The starting antibody Fv covered a patch of strands and adjoining loops on its target, a DRBM domain-containing protein from Erysiphe. All structures were computer models, and every effect on binding was predicted from them rather than measured.

Target sequence: MGVKQGKLRDLCFRRQWALPKYSVAPCYSGFICTLAVAGQEFSGLWAETDEEAKENAAEKALKDLV

Starting binder: VH: EVKLQESGPGLVAPSQSLSITCTVSGFSLTSYAVNWVRQPPGKGLEWLGMIRTGGSTDYNSALKSRLSISKDNSKSQVFLKMNSLQTDDTARYYCAREKKIDQGPLIDYWGQGTSVTVSS VL: DIELTQSPASLAVSLGQRATISCRASKSLSLFGINYLFWYQQKPGQPPKLLIYLASNRASGVPDRFWGSGSGTDFTLNIHPVEEEDAATYYCQHMYEIPSTFGAGTKLEIK

Predicted structure:
Amino acid sequence: MGVKQGKLRDLCFRRQWALPKYSVAPCYSGFICTLAVAGQEFSGLWAETDEEAKENAAEKALKDLV
Amino acid sequence: EVKLQESGPGLVAPSQSLSITCTVSGFSLTSYAVNWVRQPPGKGLEWLGMIRTGGSTDYNSALKSRLSISKDNSKSQVFLKMNSLQTDDTARYYCAREKKIDQGPLIDYWGQGTSVTVSS
Amino acid sequence: DIELTQSPASLAVSLGQRATISCRASKSLSLFGINYLFWYQQKPGQPPKLLIYLASNRASGVPDRFWGSGSGTDFTLNIHPVEEEDAATYYCQHMYEIPSTFGAGTKLEIK
């Protein structure tokens, strides 16, 4: 997927914010991703792949930034 | 109802290979990962490996050269194969369901296990 | 690989008293403030049963007299008050990284 990551990038473009910075950490059989955007930090749900973990972090950021 | 059931050979000769089948019901292997754990008689638990929903695997580093985990989603079966058995591979072998929660995984359901004895 | 050291190897506790079981990890199990340490109860002839997940959360159906605490490398399972049915072997497990490992177990007996 990548839809939420794309939407977050587009939001940053419209708001003239720096692009999001994703940090992926392994955790057992999967990953947790955190991201920094607009001076805030967001942590996504655990996922089995790094791409899914990034998508989860982007989803959290989009929900909270409204 | 969630159920896991292991089926294996019982008795195996040294140097032979072990094949155990974990048959699951009440959930889909496309939604839950499965872990394998063994327990020698009167001893503790040893993690063997796991298979993810997408089919990728990871193994106990000490056993990795001898282990293979695979599955058939349509048959609701997970397979453990171990080569070159020795007497210290004698144990009860369990499969267990790995559940995804918000912050990570946990193991919520275990089979009863199947006993494997490696003996001449 | 992360080693988990349980202590004591066995203990005997009177009914109604507190049992305290320690699990020490060779490496911190903390990631973003979450501790990937789990406790299981195993009675003879049965598979392990999950008691505590993520160091301090009780699994469904587990009585309040069981609780976990600790962080980083040092973790504790407490049972208070101890009841007859608590006679079992208790294991800690980490799910921080691959491979996962278990502690050697602590056998609890009722005096």

Residues are numbered sequentially along each chain, not by an antibody convention. Each variant was made from the current lead, initially the starting binder, and compared with it.

The first variant changed light-chain Glu97 to Asp in CDR-L3, where the glutamate only grazed target Tyr28. The mutation did not move predicted binding appreciably and was not kept. Aspartate preserved both the charge and the marginal contact, so side-chain length seemed to matter little here.

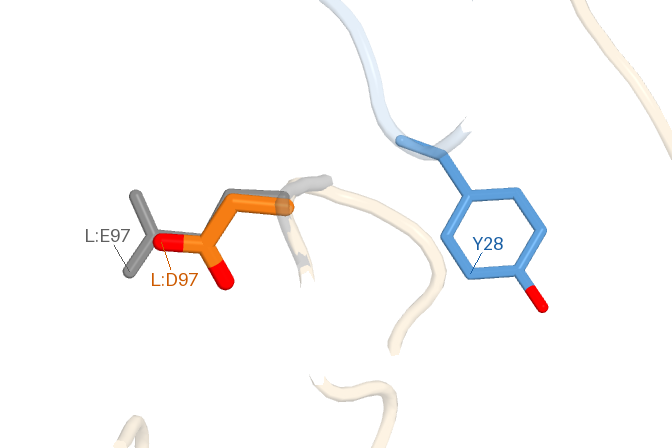
Light-chain Glu97 (gray) to Asp (orange), with target Tyr28 (blue). Only one of the repeated predictions is pictured each time, with dashes for its possible hydrogen bonds; a bond that most other predictions lack is treated as absent in the text.

Light-chain Tyr36, which lay against target Cys27 from CDR-L1, was changed to Trp. This form was predicted to grip the target far less tightly. The larger ring also reached target Ile32 and Trp46, but heavy-chain Asp102 lost its backbone hydrogen bond to Trp46. The added bulk may have crowded the neighboring CDR-H3 loop.

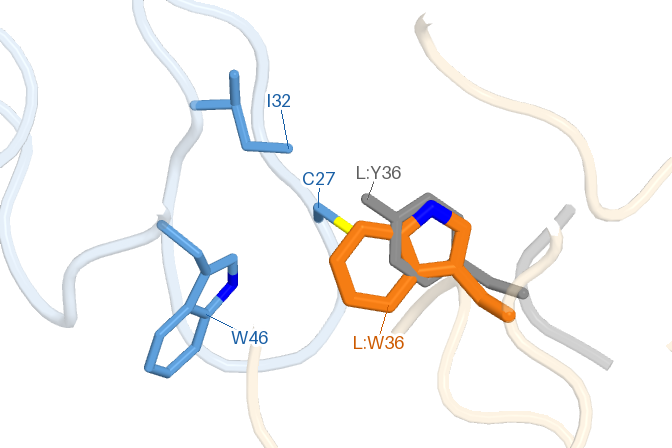
Light-chain Tyr36 to Trp, with target Cys27, Ile32 and Trp46.

Light-chain Ile98, a CDR-L3 residue resting against target Tyr28, was changed to Tyr. Once this was introduced, the Fv became a much weaker predicted binder. Its position on the target could not be modelled reliably, so the idea that a ring was too large here remained conjecture.

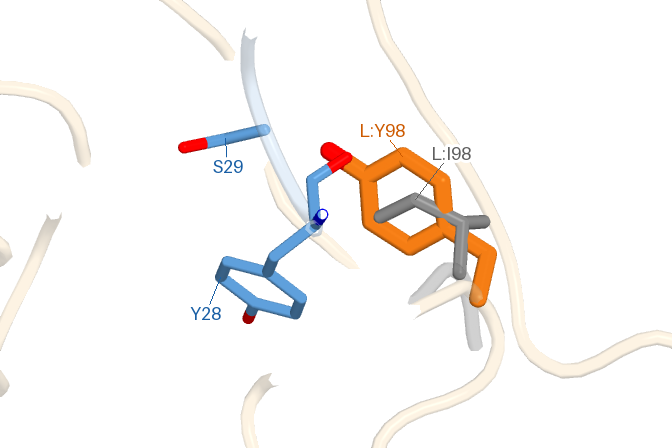
Light-chain Ile98 to Tyr, with target Tyr28 and Ser29.

In CDR-H3, heavy-chain Ile101 was changed to Arg at a position that skimmed target Trp46. The mutation impaired predicted binding. Arginine made the same faint contact and found no acidic partner on the target, and the contacts did not explain the loss.

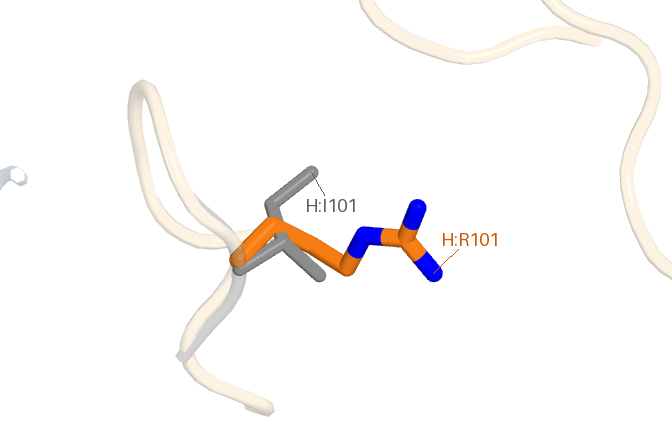
Heavy-chain Ile101 to Arg, with no target residue close enough to be drawn.

Heavy-chain Gly104, also in CDR-H3 and at the fringe of target Trp46, was changed to Val. The valine form had a far weaker modelled grip. Heavy-chain Gln103 gained contact with target Leu45, but heavy-chain Asp102 lost its backbone bond to Trp46, and light-chain Leu31 left target Ala25. Valine itself added little contact and probably distorted the loop.

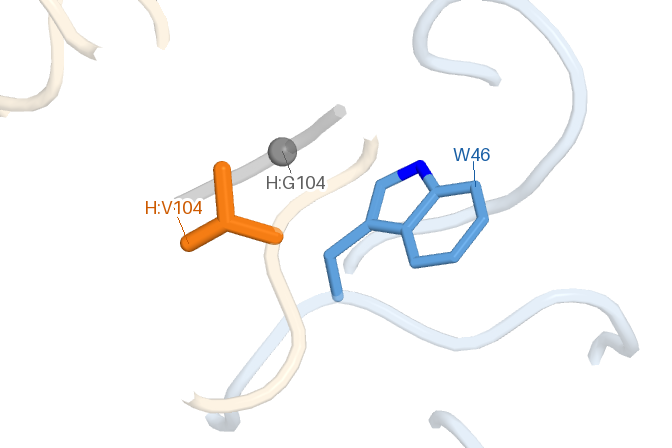
Heavy-chain Gly104 to Val, with target Trp46.

Light-chain Met95, which sat against target Tyr28 in CDR-L3, was changed to Leu. With leucine in place, the Fv became a tighter predicted binder, and this variant became the current lead. The contact partner was unchanged, but the less flexible leucine may have fitted the aromatic ring at a lower cost in lost motion.

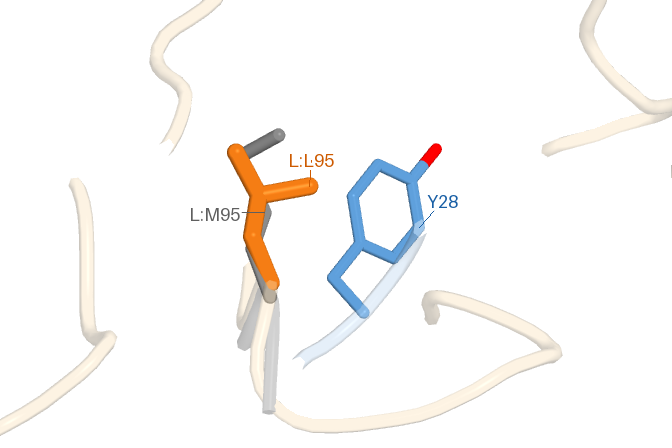
Light-chain Met95 to Leu, with target Tyr28.

Light-chain Leu95, still adjoining target Tyr28, was then changed to Phe. This reduced predicted binding, and leucine was retained. Phenylalanine also met Tyr28 but gained no other partner, suggesting that a broad, flat ring suited the space less well.

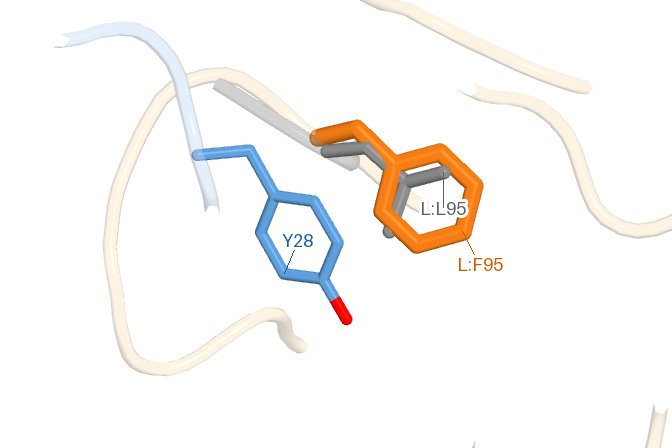
Light-chain Leu95 to Phe, with target Tyr28.

Light-chain Tyr36, the neighbor of target Cys27, was changed to Gln. The glutamine form was predicted to hold the target more tightly and became the current lead, carrying Leu95 with it. Gln36 kept the Cys27 contact while CDR-H3 rearranged. The backbone bond to target Trp46 passed from heavy-chain Asp102 to Ile101, Asp102 moved from target Leu45 to Gly44, and heavy-chain Glu98 met target Tyr28. Given the tryptophan result, a slimmer residue plausibly left that loop room to settle.

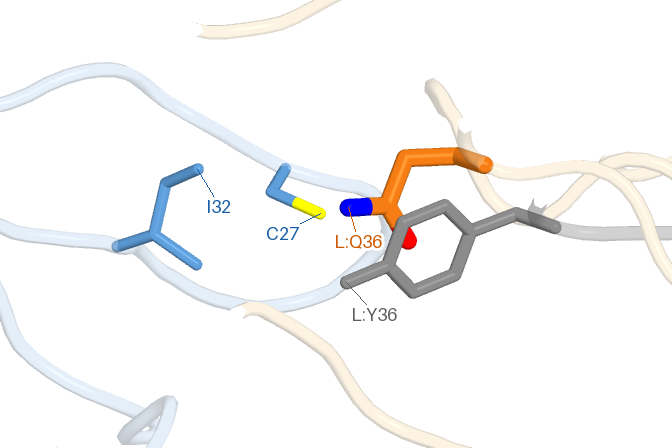
Light-chain Tyr36 to Gln, with target Cys27 and Ile32.

Heavy-chain Ile101, now hydrogen-bonded backbone to backbone with target Trp46, was changed to Gly. The change made the Fv a weaker predicted binder. That bond disappeared, as did the contacts of heavy-chain Asp102 with target Gly44 and Lys60 (a salt bridge) and the backbone bond from heavy-chain Gln103 to Gly44. Since arginine had also fared worse, the branched isoleucine may have helped hold the loop in shape.

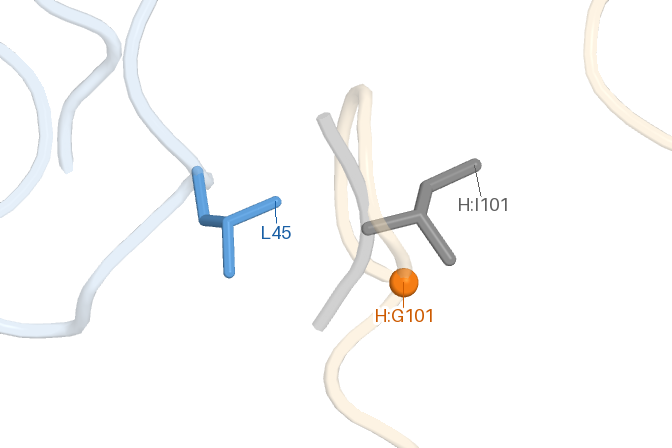
Heavy-chain Ile101 to Gly, with target Leu45.

Heavy-chain Ala33, in CDR-H1 at the edge of target Glu48, was changed to Asp. The mutation impaired computed binding. It placed a new negative charge beside Glu48, and heavy-chain Glu98 was no longer close to that residue. Repulsion between the acids was the likely cause.

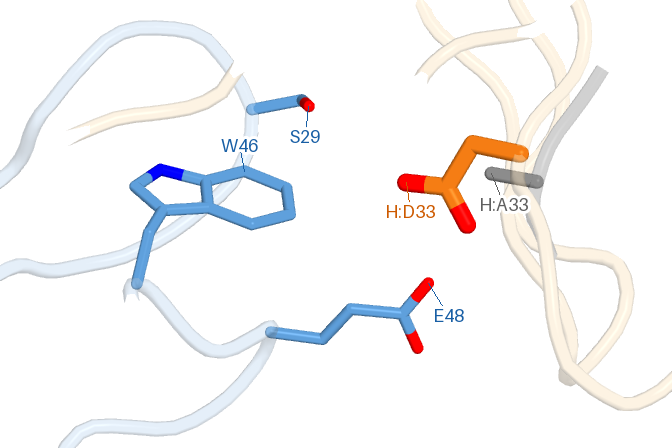
Heavy-chain Ala33 to Asp, with target Ser29, Trp46 and Glu48.

Heavy-chain Gly104, which in the current lead brushed target Ile32 and Trp46, was changed to Gln. This form was expected to grip far less tightly. Heavy-chain Gln103 and Pro105 picked up target Leu45 and Cys27, respectively, but heavy-chain Ile101 lost its bond to Trp46 and Asp102 left target Gly44. Like valine, glutamine appeared to displace the loop.

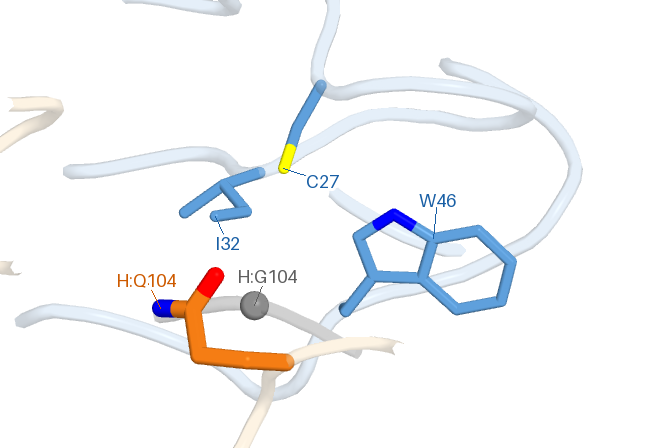
Heavy-chain Gly104 to Gln, with target Cys27, Ile32 and Trp46.

The same heavy-chain Gly104, bordering target Ile32 and Trp46, was changed to Asn. Once asparagine was introduced, the Fv became a much weaker predicted binder. Asn104 made no consistent target contact, and the whole Fv shifted. New hydrogen bonds formed to target Tyr28 and Trp46, but heavy-chain Trp47 lost Tyr28 and heavy-chain Met50 lost target Ser29. Even a modest side chain seemed incompatible with the original fit.

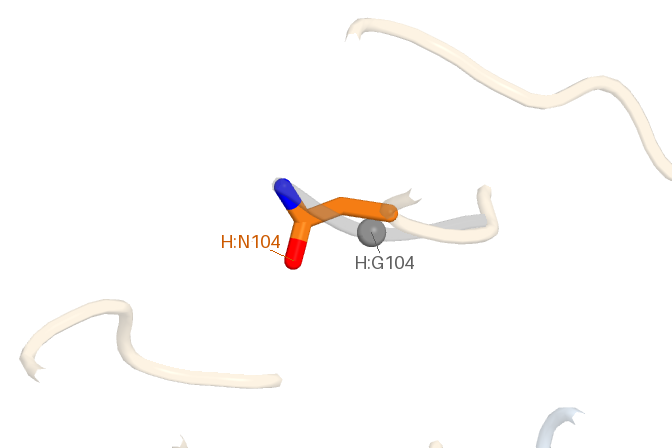
Heavy-chain Gly104 to Asn, with the earlier binder superimposed on the variant's pose and no target residue close enough to be drawn.

Another variant changed heavy-chain Gly104 to Asp, again beside target Ile32 and Trp46. This sharply impaired predicted binding, and the complex could not be modelled with confidence. Hydrophobic, polar and charged replacements had all fared badly, implying that the loop relied on glycine's small size or backbone freedom.

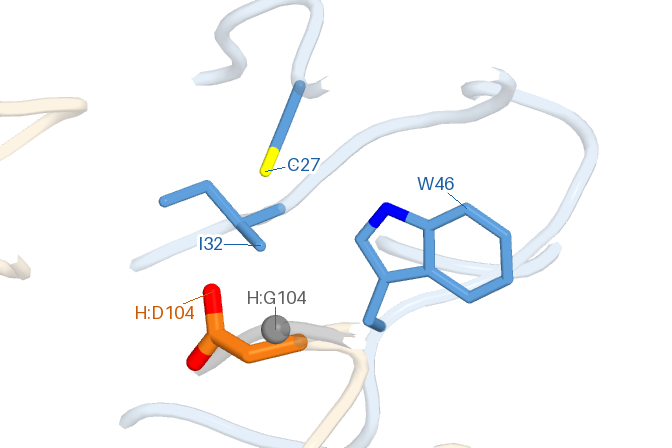
Heavy-chain Gly104 to Asp, superimposed on the earlier design's pose, with target Cys27, Ile32 and Trp46.

Light-chain Leu31, lying across target Cys27 and Ile32 in CDR-L1, was changed to Val. The valine form had about the same predicted grip and was not adopted. The shorter hydrophobic side chain kept both contacts, which apparently sufficed, although heavy-chain Asp102 lost target Gly44 and its salt bridge to Lys60.

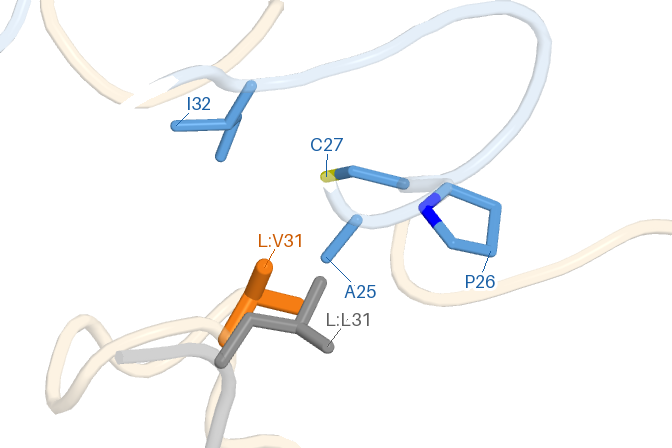
Light-chain Leu31 to Val, with target Ala25, Pro26, Cys27 and Ile32.

Light-chain Leu95, against target Tyr28, was changed to Ile. The Fv then became a far weaker predicted binder. Isoleucine still touched Tyr28, but heavy-chain Gln103 lost its backbone bond to target Gly44. Because the two residues are isomers, shape was probably responsible, with branching next to the backbone fitting poorly.

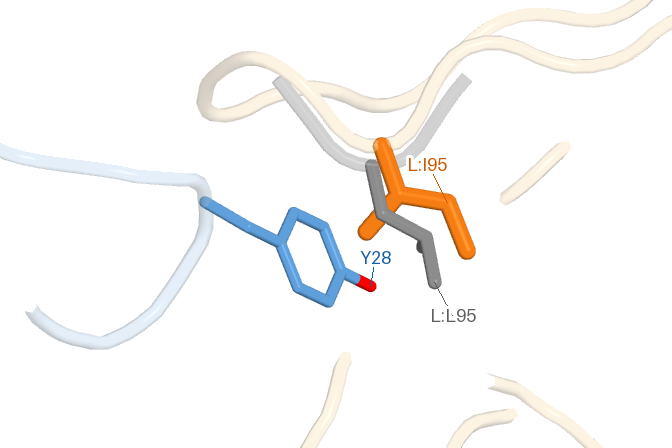
Light-chain Leu95 to Ile, with target Tyr28.

Heavy-chain Pro105, which contacted target Tyr28 and Trp46 from CDR-H3, was changed to Ile. The mutation left predicted binding about where it was and was not kept. Isoleucine retained both aromatic partners. Heavy-chain Glu98 lost its Tyr28 contact and its hydrogen bond to target Ser29, but also left the like-charged Glu48, and these effects may have cancelled.

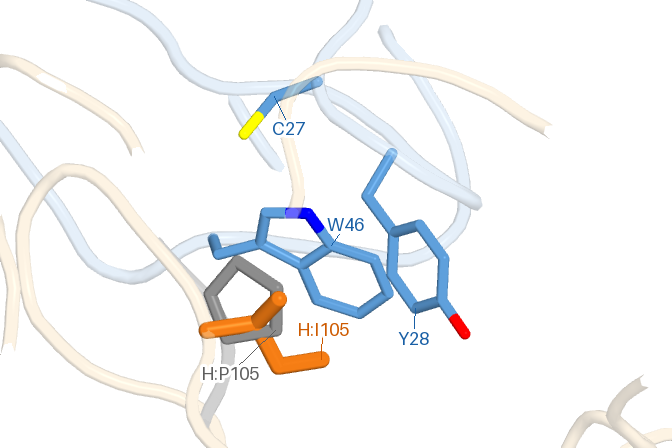
Heavy-chain Pro105 to Ile, with target Cys27, Tyr28 and Trp46.

The best design carried two light-chain mutations, Met95 to Leu and Tyr36 to Gln. It was predicted to bind far better than the starting Fv, and its interface was modelled with confidence.

Final binder: VH: EVKLQESGPGLVAPSQSLSITCTVSGFSLTSYAVNWVRQPPGKGLEWLGMIRTGGSTDYNSALKSRLSISKDNSKSQVFLKMNSLQTDDTARYYCAREKKIDQGPLIDYWGQGTSVTVSS VL: DIELTQSPASLAVSLGQRATISCRASKSLSLFGINQLFWYQQKPGQPPKLLIYLASNRASGVPDRFWGSGSGTDFTLNIHPVEEEDAATYYCQHLYEIPSTFGAGTKLEIK

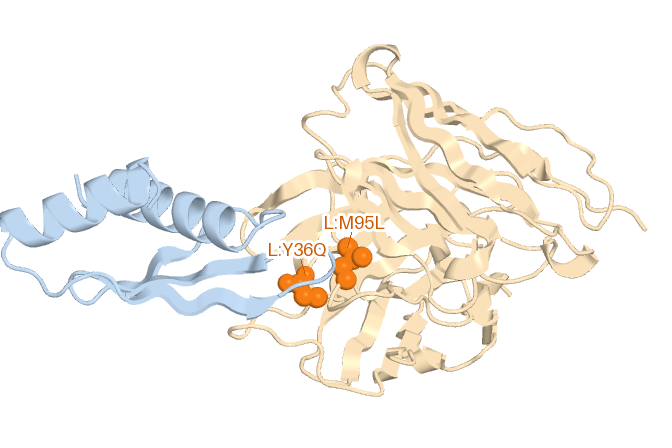
The final complex, with the target in pale blue, the binder in pale orange and the side chains that differ from the start as orange spheres.

Overall, the predictions favored a close-fitting pocket around target Tyr28, with hydrogen bonds from heavy-chain Asn35 and Trp47 and the backbone of light-chain Tyr96. Aliphatic residues lined it: leucine at light-chain 95, isoleucine at light-chain 98, and proline or isoleucine at heavy-chain 105. Light-chain Leu31 and Phe32 covered the patch around target Ile32, with valine tolerated at 31, while glutamine was preferred to aromatic rings at light-chain 36.

On the heavy chain, the models favored Ile101 and Gly104 in a loop whose backbone paired with target Trp46 and Gly44. Heavy-chain Arg52 and Thr53 engaged target Ser29 and Glu48, and Lys100 and Asp102 formed salt bridges with target Glu52 and Lys60, although none of these four binder residues was varied. The predictions argued against any side chain at heavy-chain 104, an added acid near target Glu48, extra bulk at light-chain 36, 95 or 98, and branching close to the backbone at light-chain 95.